Biochemist: The target is a HicB-like antitoxin domain-containing protein from Ralstonia: MQFPIAIHKDEGSVYGVTVPDIPGVHSWGDTVDEAIRNTREAIAGHLQTLAALGEDVDATCSTIEDLTKQDEYAGAIWAFVEIDDEELDRTPERINVSLPRFVLRKLDRFAEKRHETRSGLLARAAMELMAHG

The starting design is a 79-residue minibinder: MSVHEEILVNRLRRVMSILAAAERLGRSRARSYARDILKFLIEAHPRALIRKHFKEVAKDVKDEKARREALEFVLKQLQ

This is the structural model for those sequences.
């Protein structure tokens, strides 16, 4: 999948990024290269979250030619972000983990209350932690 | 909290992060990005639910000016 991204640097100190085909995905960076890398991670994370939740990961990929006609993208630097299907590898891998018993009991109770599996909760929590630091 | 509510909360944290970065992004640009995310969320969630969760997200922001400005902006979008 290939996503056009619109990069703007207005009066601020960083480059801001919009992903026209994925509403709600924005990033920024101190350089254009950093902004592109951060946006790629944001797009990949978004698609991986949808995949992990069993949601459709279908995306419409607009052309830059059509997008540049829209006023909101005036003055943009355009780039593409490519996401390979391998980056969305949803194949589960069996692993063995050891947790303190009281932690595991709390985790399982929390998962049950939310109607999630243990493994599903762990995967989502890991993705959220990595996304927010 | 449901999985869909958790996704909503995470997206609202992103809105707060963007608005808190207004000096770095530019105020107009930050508000444009935040508005784009909110438009998406309003189509998928009741405004009252969005409002409730954003108030909770804003409580974690230590910068009082950033918190106040973000609350004012977002709550106005949800009217």
């Amino acid at each position: 999948m290939q996503f056009p991204i619109a990069i703007h640097k207005d009066e601020g100190s960083v480059y801001g990024v919009t992903v026209p085909d994925i509403p709600g995905v924005h990033s920024w960076g101190d350089t254009v290269d950093e902004a592109i890398r951060n946006t790629r991670e944001a797009i990949a994370g978004h698609l991986q979250t949808l995949a992990a939740l069993g949601e459709d990961v279908d995306a419409t990929c607009s052309t830059i030619e059509d997008l540049t006609k829209q006023d909101e993208y005036a003055g943009a630097i355009w780039a593409f972000v490519e996401i390979d299907d391998e980056e969305l590898d949803r194949t589960p891998e069996r692993i063995n983990v050891s947790l303190p018993r009281f932690v595991l009991r709390k985790l399982d109770r929390f998962a049950e209350k939310r109607h999630e599996t243990r493994s599903g909760l762990l995967a989502r929590a890991a993705m959220e932690l990595m996304a927010h630091g | 909290m449901s999985v869909h509510e958790e996704i909503l909360v995470n997206r609202l944290r992103r809105v707060m992060s963007i608005l808190a970065a207004a000096e770095r992004l530019g105020r107009s640009r930050a508000r444009s990005y935040a508005r784009d995310i909110l438009k998406f969320l309003i189509e998928a969630h009741p405004r009252a639910l969005i409002r409730k969760h954003f108030k909770e997200v804003a409580k974690d922001v230590k910068d009082e000016k950033a918190r106040r400005e973000a609350l004012e902006f977002v709550l106005k979008q949800l009217q």

Where do they meet?

Structural biologist: The binder's first two helices lie across the target's strands, around V14, H26 and W28, and reach target L53 on a neighboring helix. All structures and outcomes here are computed rather than measured, with each effect resting on a prediction model's rating of the interface.

Biochemist: What happens with R24L and Y33L together?

Structural biologist: Binder R24, in helix 1, pairs its backbone with target S13 and V14 and forms a salt bridge with target D30. Binder Y33, in helix 2, lies against target G16, V17 and H26. The variant ranks far worse and has no reliable pose. Leucine can replace neither the charge nor the ring, but the two effects cannot be separated here.

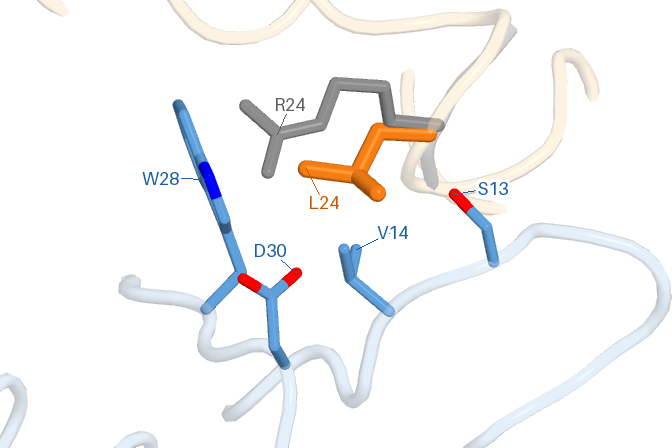
R24L is overlaid on the earlier pose near target S13, V14, W28 and D30, with the old side chain gray, the new one orange and target residues blue. Only one of the repeated predictions is pictured each time, with dashes for its possible hydrogen bonds; only those that persist from model to model count as bonds in the text.

Biochemist: And I7A?

Structural biologist: Binder I7, in helix 1, rests against target L53. This variant ranks far better and becomes the running best. Alanine contacts target T49 instead, suggesting that a small side chain lets the helices fit together more closely.

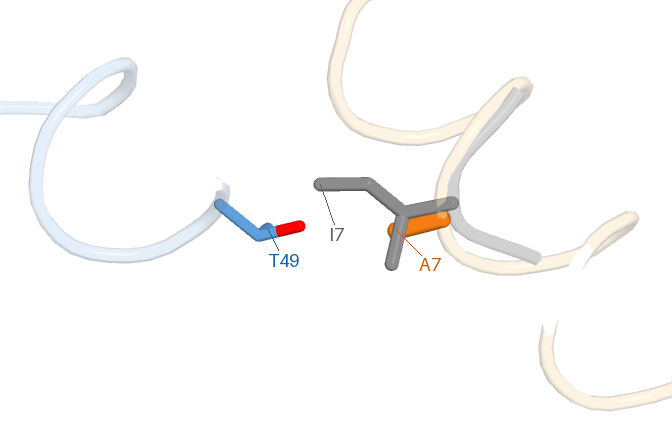
I7A is shown beside target T49, with the old binder overlaid on the new pose.

Biochemist: With A7 carried forward, what does Y33K do?

Structural biologist: The tyrosine covers target G16, V17 and H26 and hydrogen-bonds to the V17 backbone. Lysine ranks far worse, and the binder cannot be placed with confidence. A flexible, charged chain probably suits this shallow surface less well than a ring.

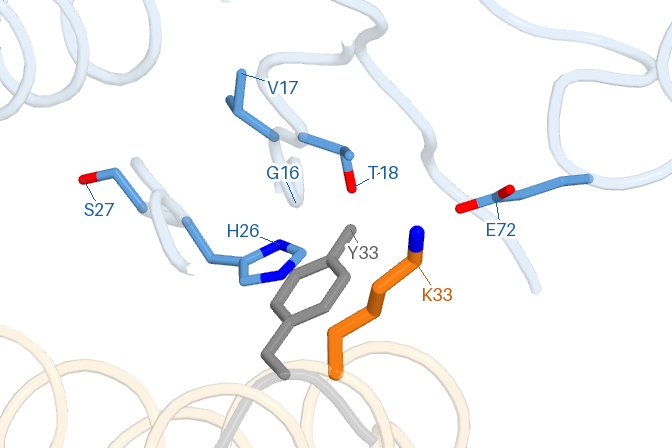
Y33K is overlaid on the earlier pose near target G16, V17 and H26.

Biochemist: What about L25Q?

Structural biologist: Binder L25, in helix 1, nestles against target V14 and W28. With glutamine the design ranks far worse and its pose is uncertain. A polar amide is likely a poor partner for these hydrophobic side chains.

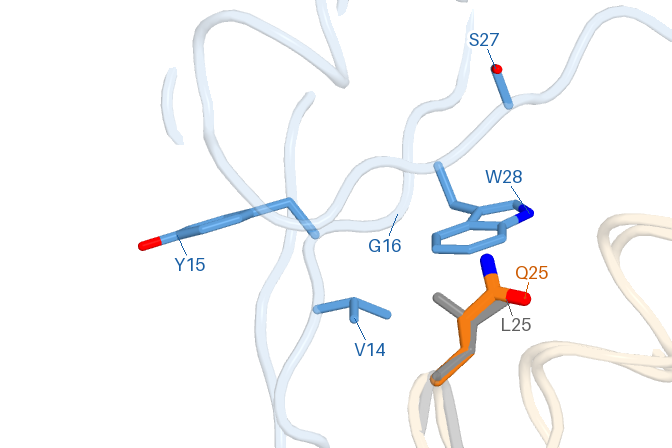
L25Q is overlaid on the earlier pose near target V14 and W28.

Biochemist: How does E56M fare?

Structural biologist: Binder E56, in helix 3, only grazes target H115. The edit ranks worse. Methionine makes no consistent contact with the target, and so small a change in contacts does not explain the result.

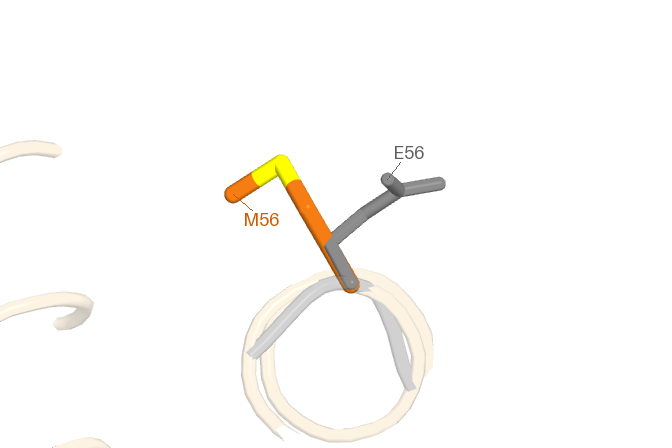
E56M is shown with the old binder overlaid on the new pose and no target residue close enough to draw.

Biochemist: And L25F?

Structural biologist: This again replaces the leucine against target V14 and W28, and it ranks far worse. Phenylalanine keeps both partners and adds target G16, but the binder shifts, losing hydrogen bonds from its R24 to target S13 and its Y33 to target V17. Hydrophobicity alone seems insufficient, and the ring may be too bulky.

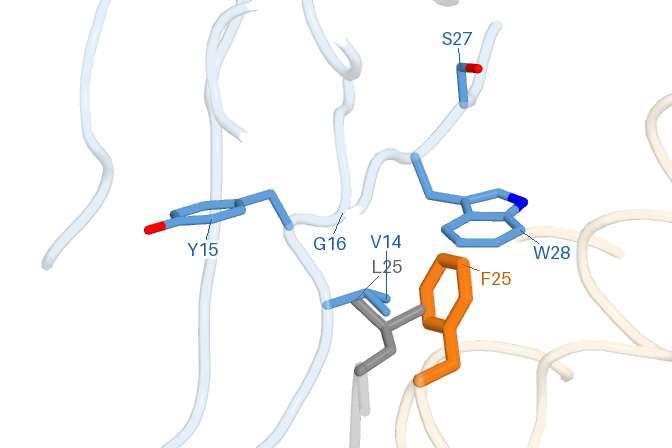
L25F is shown with target V14, G16 and W28.

Biochemist: What comes of pairing H4I with I18Q?

Structural biologist: Both sit in helix 1, where H4 touches target L53 and I18 touches target H26. The pair ranks far worse. In a shifted pose, I4 meets target A52 and R124, while Q18 only brushes target H26, S27 and W28. Looser packing at position 18 may contribute, though this variant isolates neither edit.

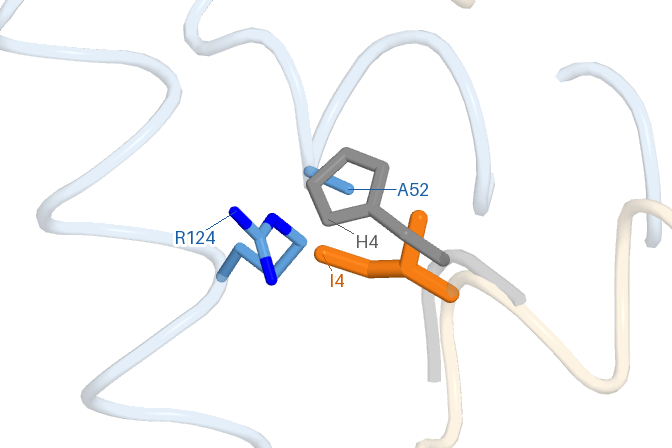
H4I is shown near target A52 and R124, with the old binder overlaid on the new pose.

Biochemist: What does R24Y do?

Structural biologist: The arginine has its backbone bonds to target S13 and V14 and its salt bridge to target D30. Tyrosine ranks far worse, with no dependable pose. Being neutral, it cannot pair with the aspartate's charge, which is a plausible cause.

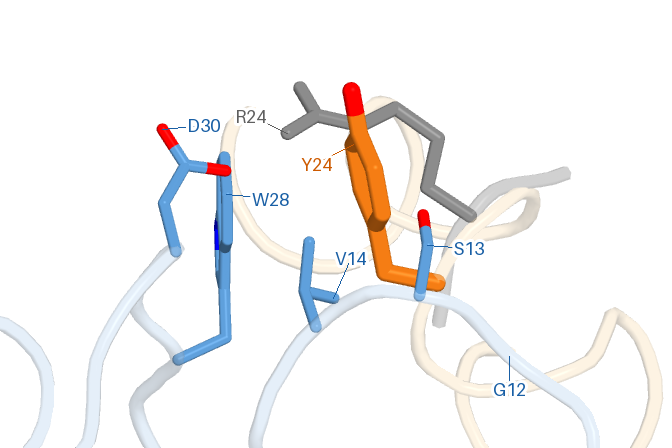
R24Y is overlaid on the earlier pose near target S13, V14 and D30.

Biochemist: And S17N?

Structural biologist: Binder S17, in helix 1, hydrogen-bonds with target W28. The variant ranks far worse. Asparagine holds no lasting target contact, so the site probably needs serine's short reach as well as its polarity.

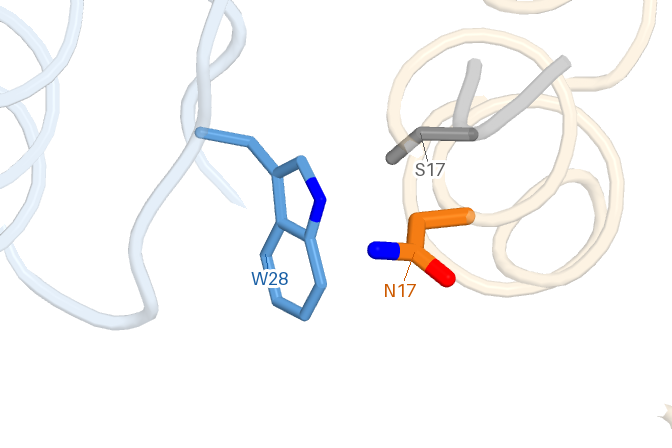
S17N is shown beside target W28.

Biochemist: How about H4F?

Structural biologist: The histidine leans on target L53, and replacing it ranks worse. Phenylalanine touches the same leucine, so the contacts leave the difference unexplained.

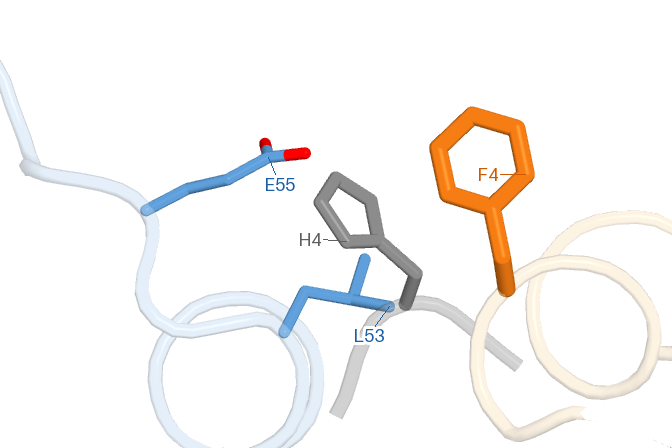
H4F is shown with target L53 and E55.

Biochemist: What happens with R14K plus I37K?

Structural biologist: Binder R14, in helix 1, hydrogen-bonds to target S27 and touches target A42. Binder I37, in helix 2, sits against target G24 and H26. Together the lysines rank far worse, and no trustworthy pose emerges. Burying a charge at position 37 could be costly, but either edit might be responsible.

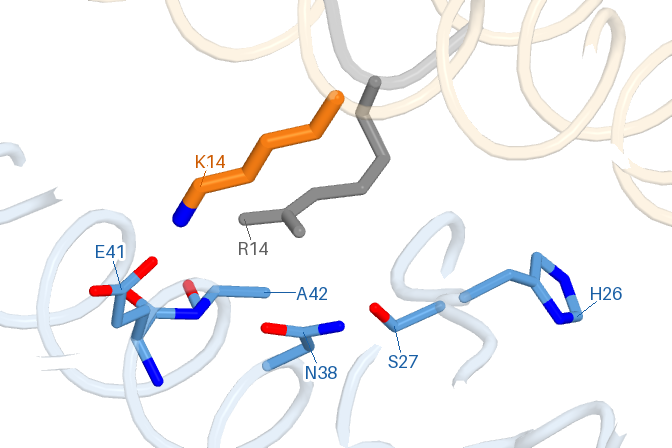
R14K is overlaid on the earlier pose near target H26, S27 and A42.

Biochemist: And F40Y?

Structural biologist: Binder F40, in helix 2, contacts target P23. The variant ranks about the same, so the running best keeps phenylalanine. Tyrosine still meets that proline, with a few contacts changing elsewhere. The added hydroxyl appears tolerated without offering anything.

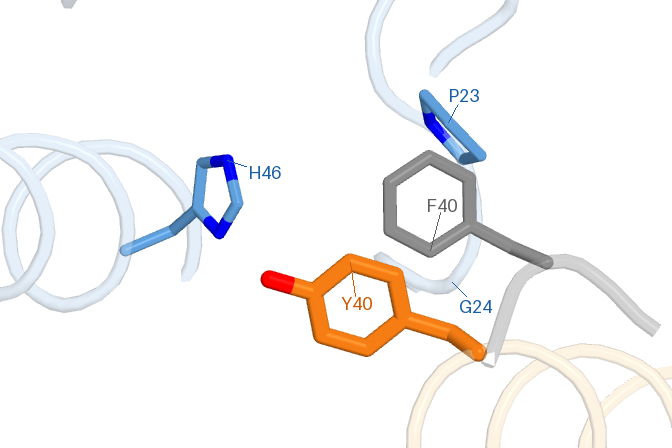
F40Y is shown with target P23, G24 and H46.

Biochemist: What about A7Q?

Structural biologist: The alanine fits against target T49. Glutamine ranks far worse. It only skims target G45 and T49, and binder V3 loses target L53. Like isoleucine, it is probably too large for this spot.

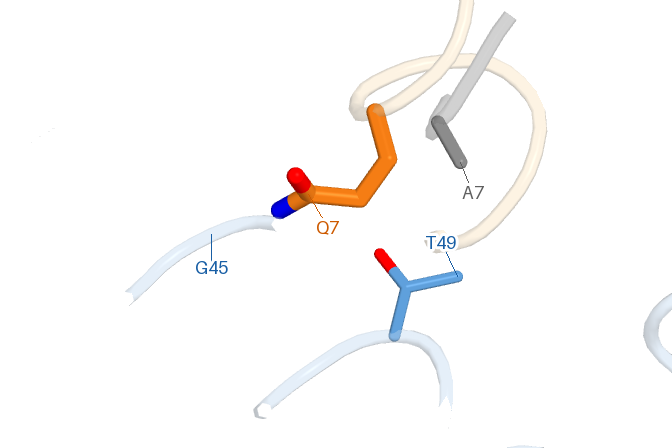
A7Q is shown with target G45 and T49.

Biochemist: How does R24Y fare alongside E56Y?

Structural biologist: Binder R24 engages target S13, V14 and D30, while binder E56 just reaches target H115. This combination ranks far worse. Y24 keeps the backbone bonds and the packing on target V14 but has no salt bridge, and Y56 finds no stable partner. Contacts gained elsewhere, including a salt bridge from binder E6 to target R124, do not compensate. That fits a need for positive charge at position 24, although position 56 may also contribute.

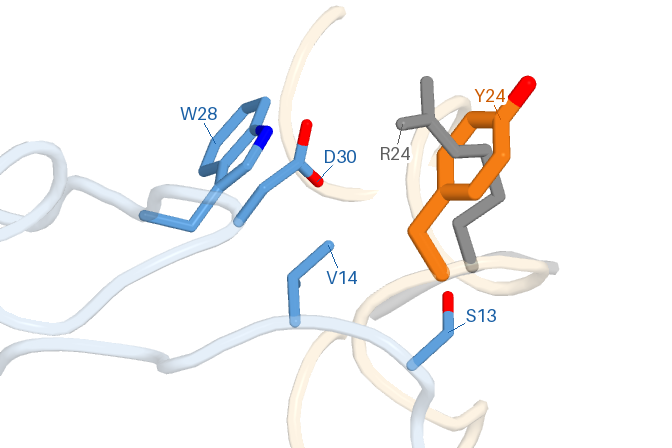
R24Y is shown with target S13, V14, W28 and D30.

Biochemist: And R14N with A44K?

Structural biologist: Binder R14 contacts target S27 and A42, whereas A44, in helix 2, has no regular partner. The pair ranks better, and both edits join the running best. N14 hydrogen-bonds to the backbone of target H26, and K44 lies against target L53 and forms a salt bridge with target E55. The pose shifts, giving up some contacts but bringing binder F40 onto target T49 and L50. The new charge pair and packing plausibly help, though neither edit can be credited alone.

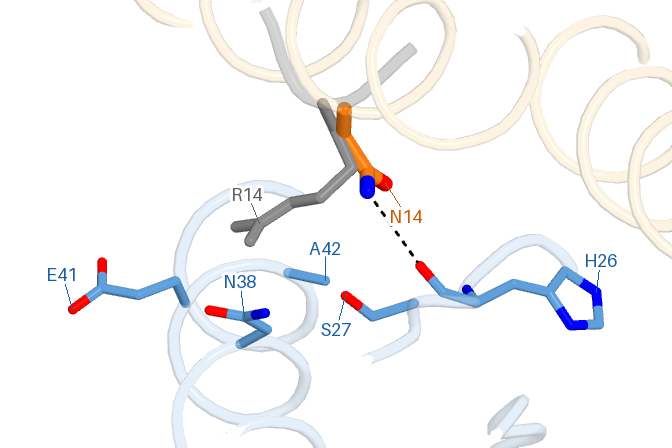
R14N is shown with target H26, S27 and A42.

Biochemist: On that background, what does H45F do?

Structural biologist: Binder H45, in the loop after helix 2, makes only glancing contact with target T49. Phenylalanine ranks better and is carried forward. It packs against target T49 and L53, and binder A7 regains its contact with T49. A nonpolar ring likely covers this face of the target's helix more effectively.

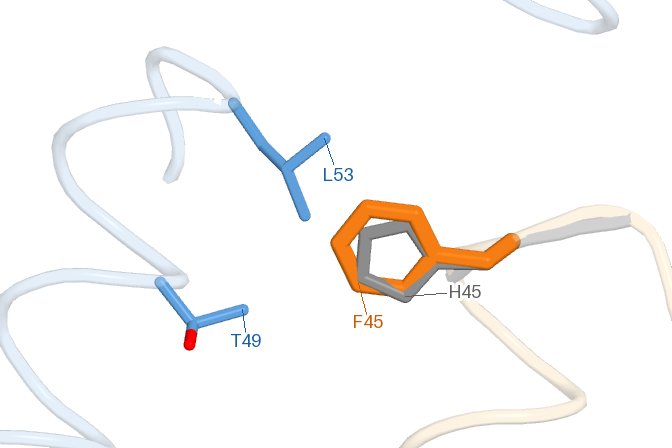
H45F is shown near target T49 and L53, with the old binder overlaid on the new pose.

Biochemist: What about Y33N?

Structural biologist: The tyrosine still spans target G16, V17 and H26, bonding to the V17 backbone. The variant ranks worse. Asparagine touches and hydrogen-bonds to target H26 but leaves the other two, and binder L25 loses target W28. As with lysine, the ring's broad coverage is probably missed, though the new bond may offset part of the loss.

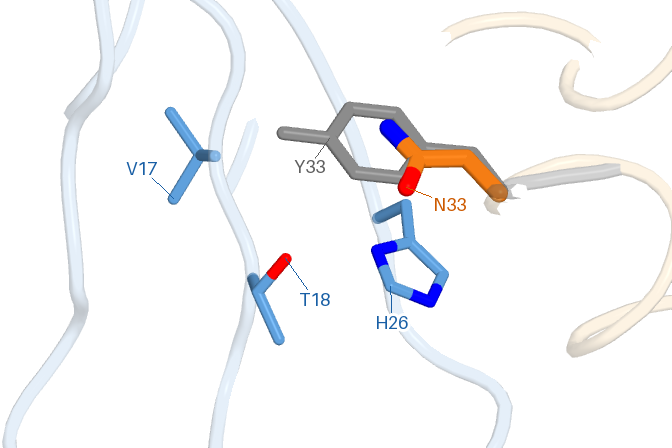
Y33N is shown near target V17, T18 and H26, with the old binder overlaid on the new pose.

Biochemist: And I18Q by itself?

Structural biologist: The isoleucine presses on target H26. Glutamine ranks far worse, making only faint contact with target H26, S27 and W28. Binder N14 also loses its bond to target H26, and binder R11 leaves target G45. Hydrophobic packing here seems to support the neighboring contacts, and its loss could account for the earlier result with H4I.

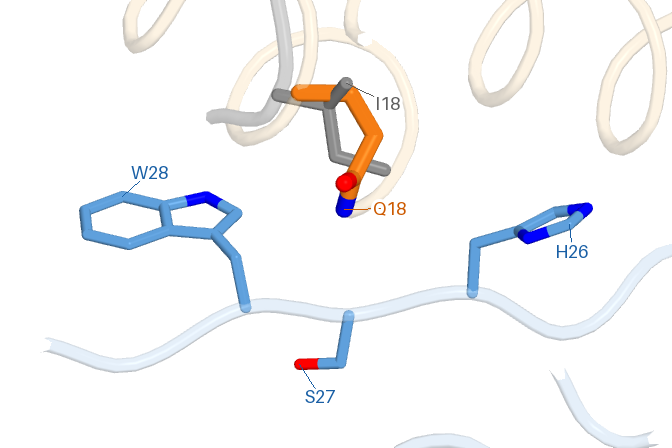
I18Q is shown near target H26, S27 and W28, with the old binder overlaid on the new pose.

Biochemist: Which design ranks best overall?

Structural biologist: The one carrying I7A, R14N, A44K and H45F, which ranks far better than the start and has a confidently predicted interface: MSVHEEALVNRLRNVMSILAAAERLGRSRARSYARDILKFLIEKFPRALIRKHFKEVAKDVKDEKARREALEFVLKQLQ

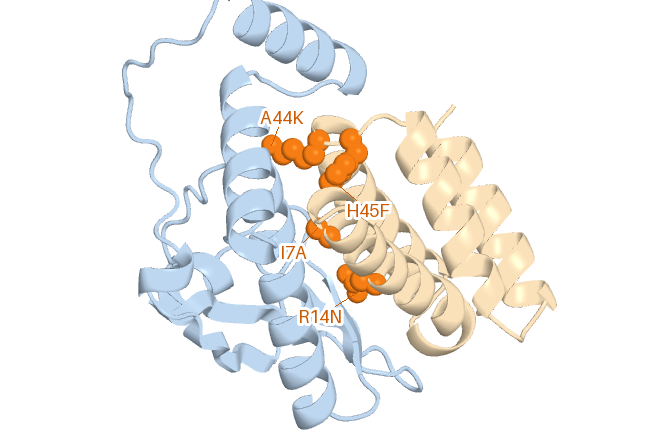
The whole final complex shows the target in pale blue and the binder in pale orange, with the side chains from I7A, R14N, A44K and H45F as orange spheres.

Biochemist: So what does this target want from a binder?

Structural biologist: Along the target's strands, the predictions favor closely fitted side chains: binder I18 on target H26, L25 against target V14 and W28, and Y33 across target G16, V17 and H26. They also favor a small hydrogen-bonding serine at binder position 17, facing target W28, and arginine at 24, within reach of target D30.

Along the target's helix, they favor a small residue at binder position 7 and a hydrophobic ring at 45, around target T49 and L53. Asparagine at 14 and lysine at 44, the latter opposite target E55, are favored as a pair. Position 40 accepts phenylalanine or tyrosine, at least in the earlier pose.

On the binder, they argue against larger side chains at 7, 17 and 25, glutamine at the hydrophobic positions 18 and 25, removing the charge at 24, and giving up the ring at 33. They also prefer keeping binder H4 and E56, for reasons the contacts do not make clear.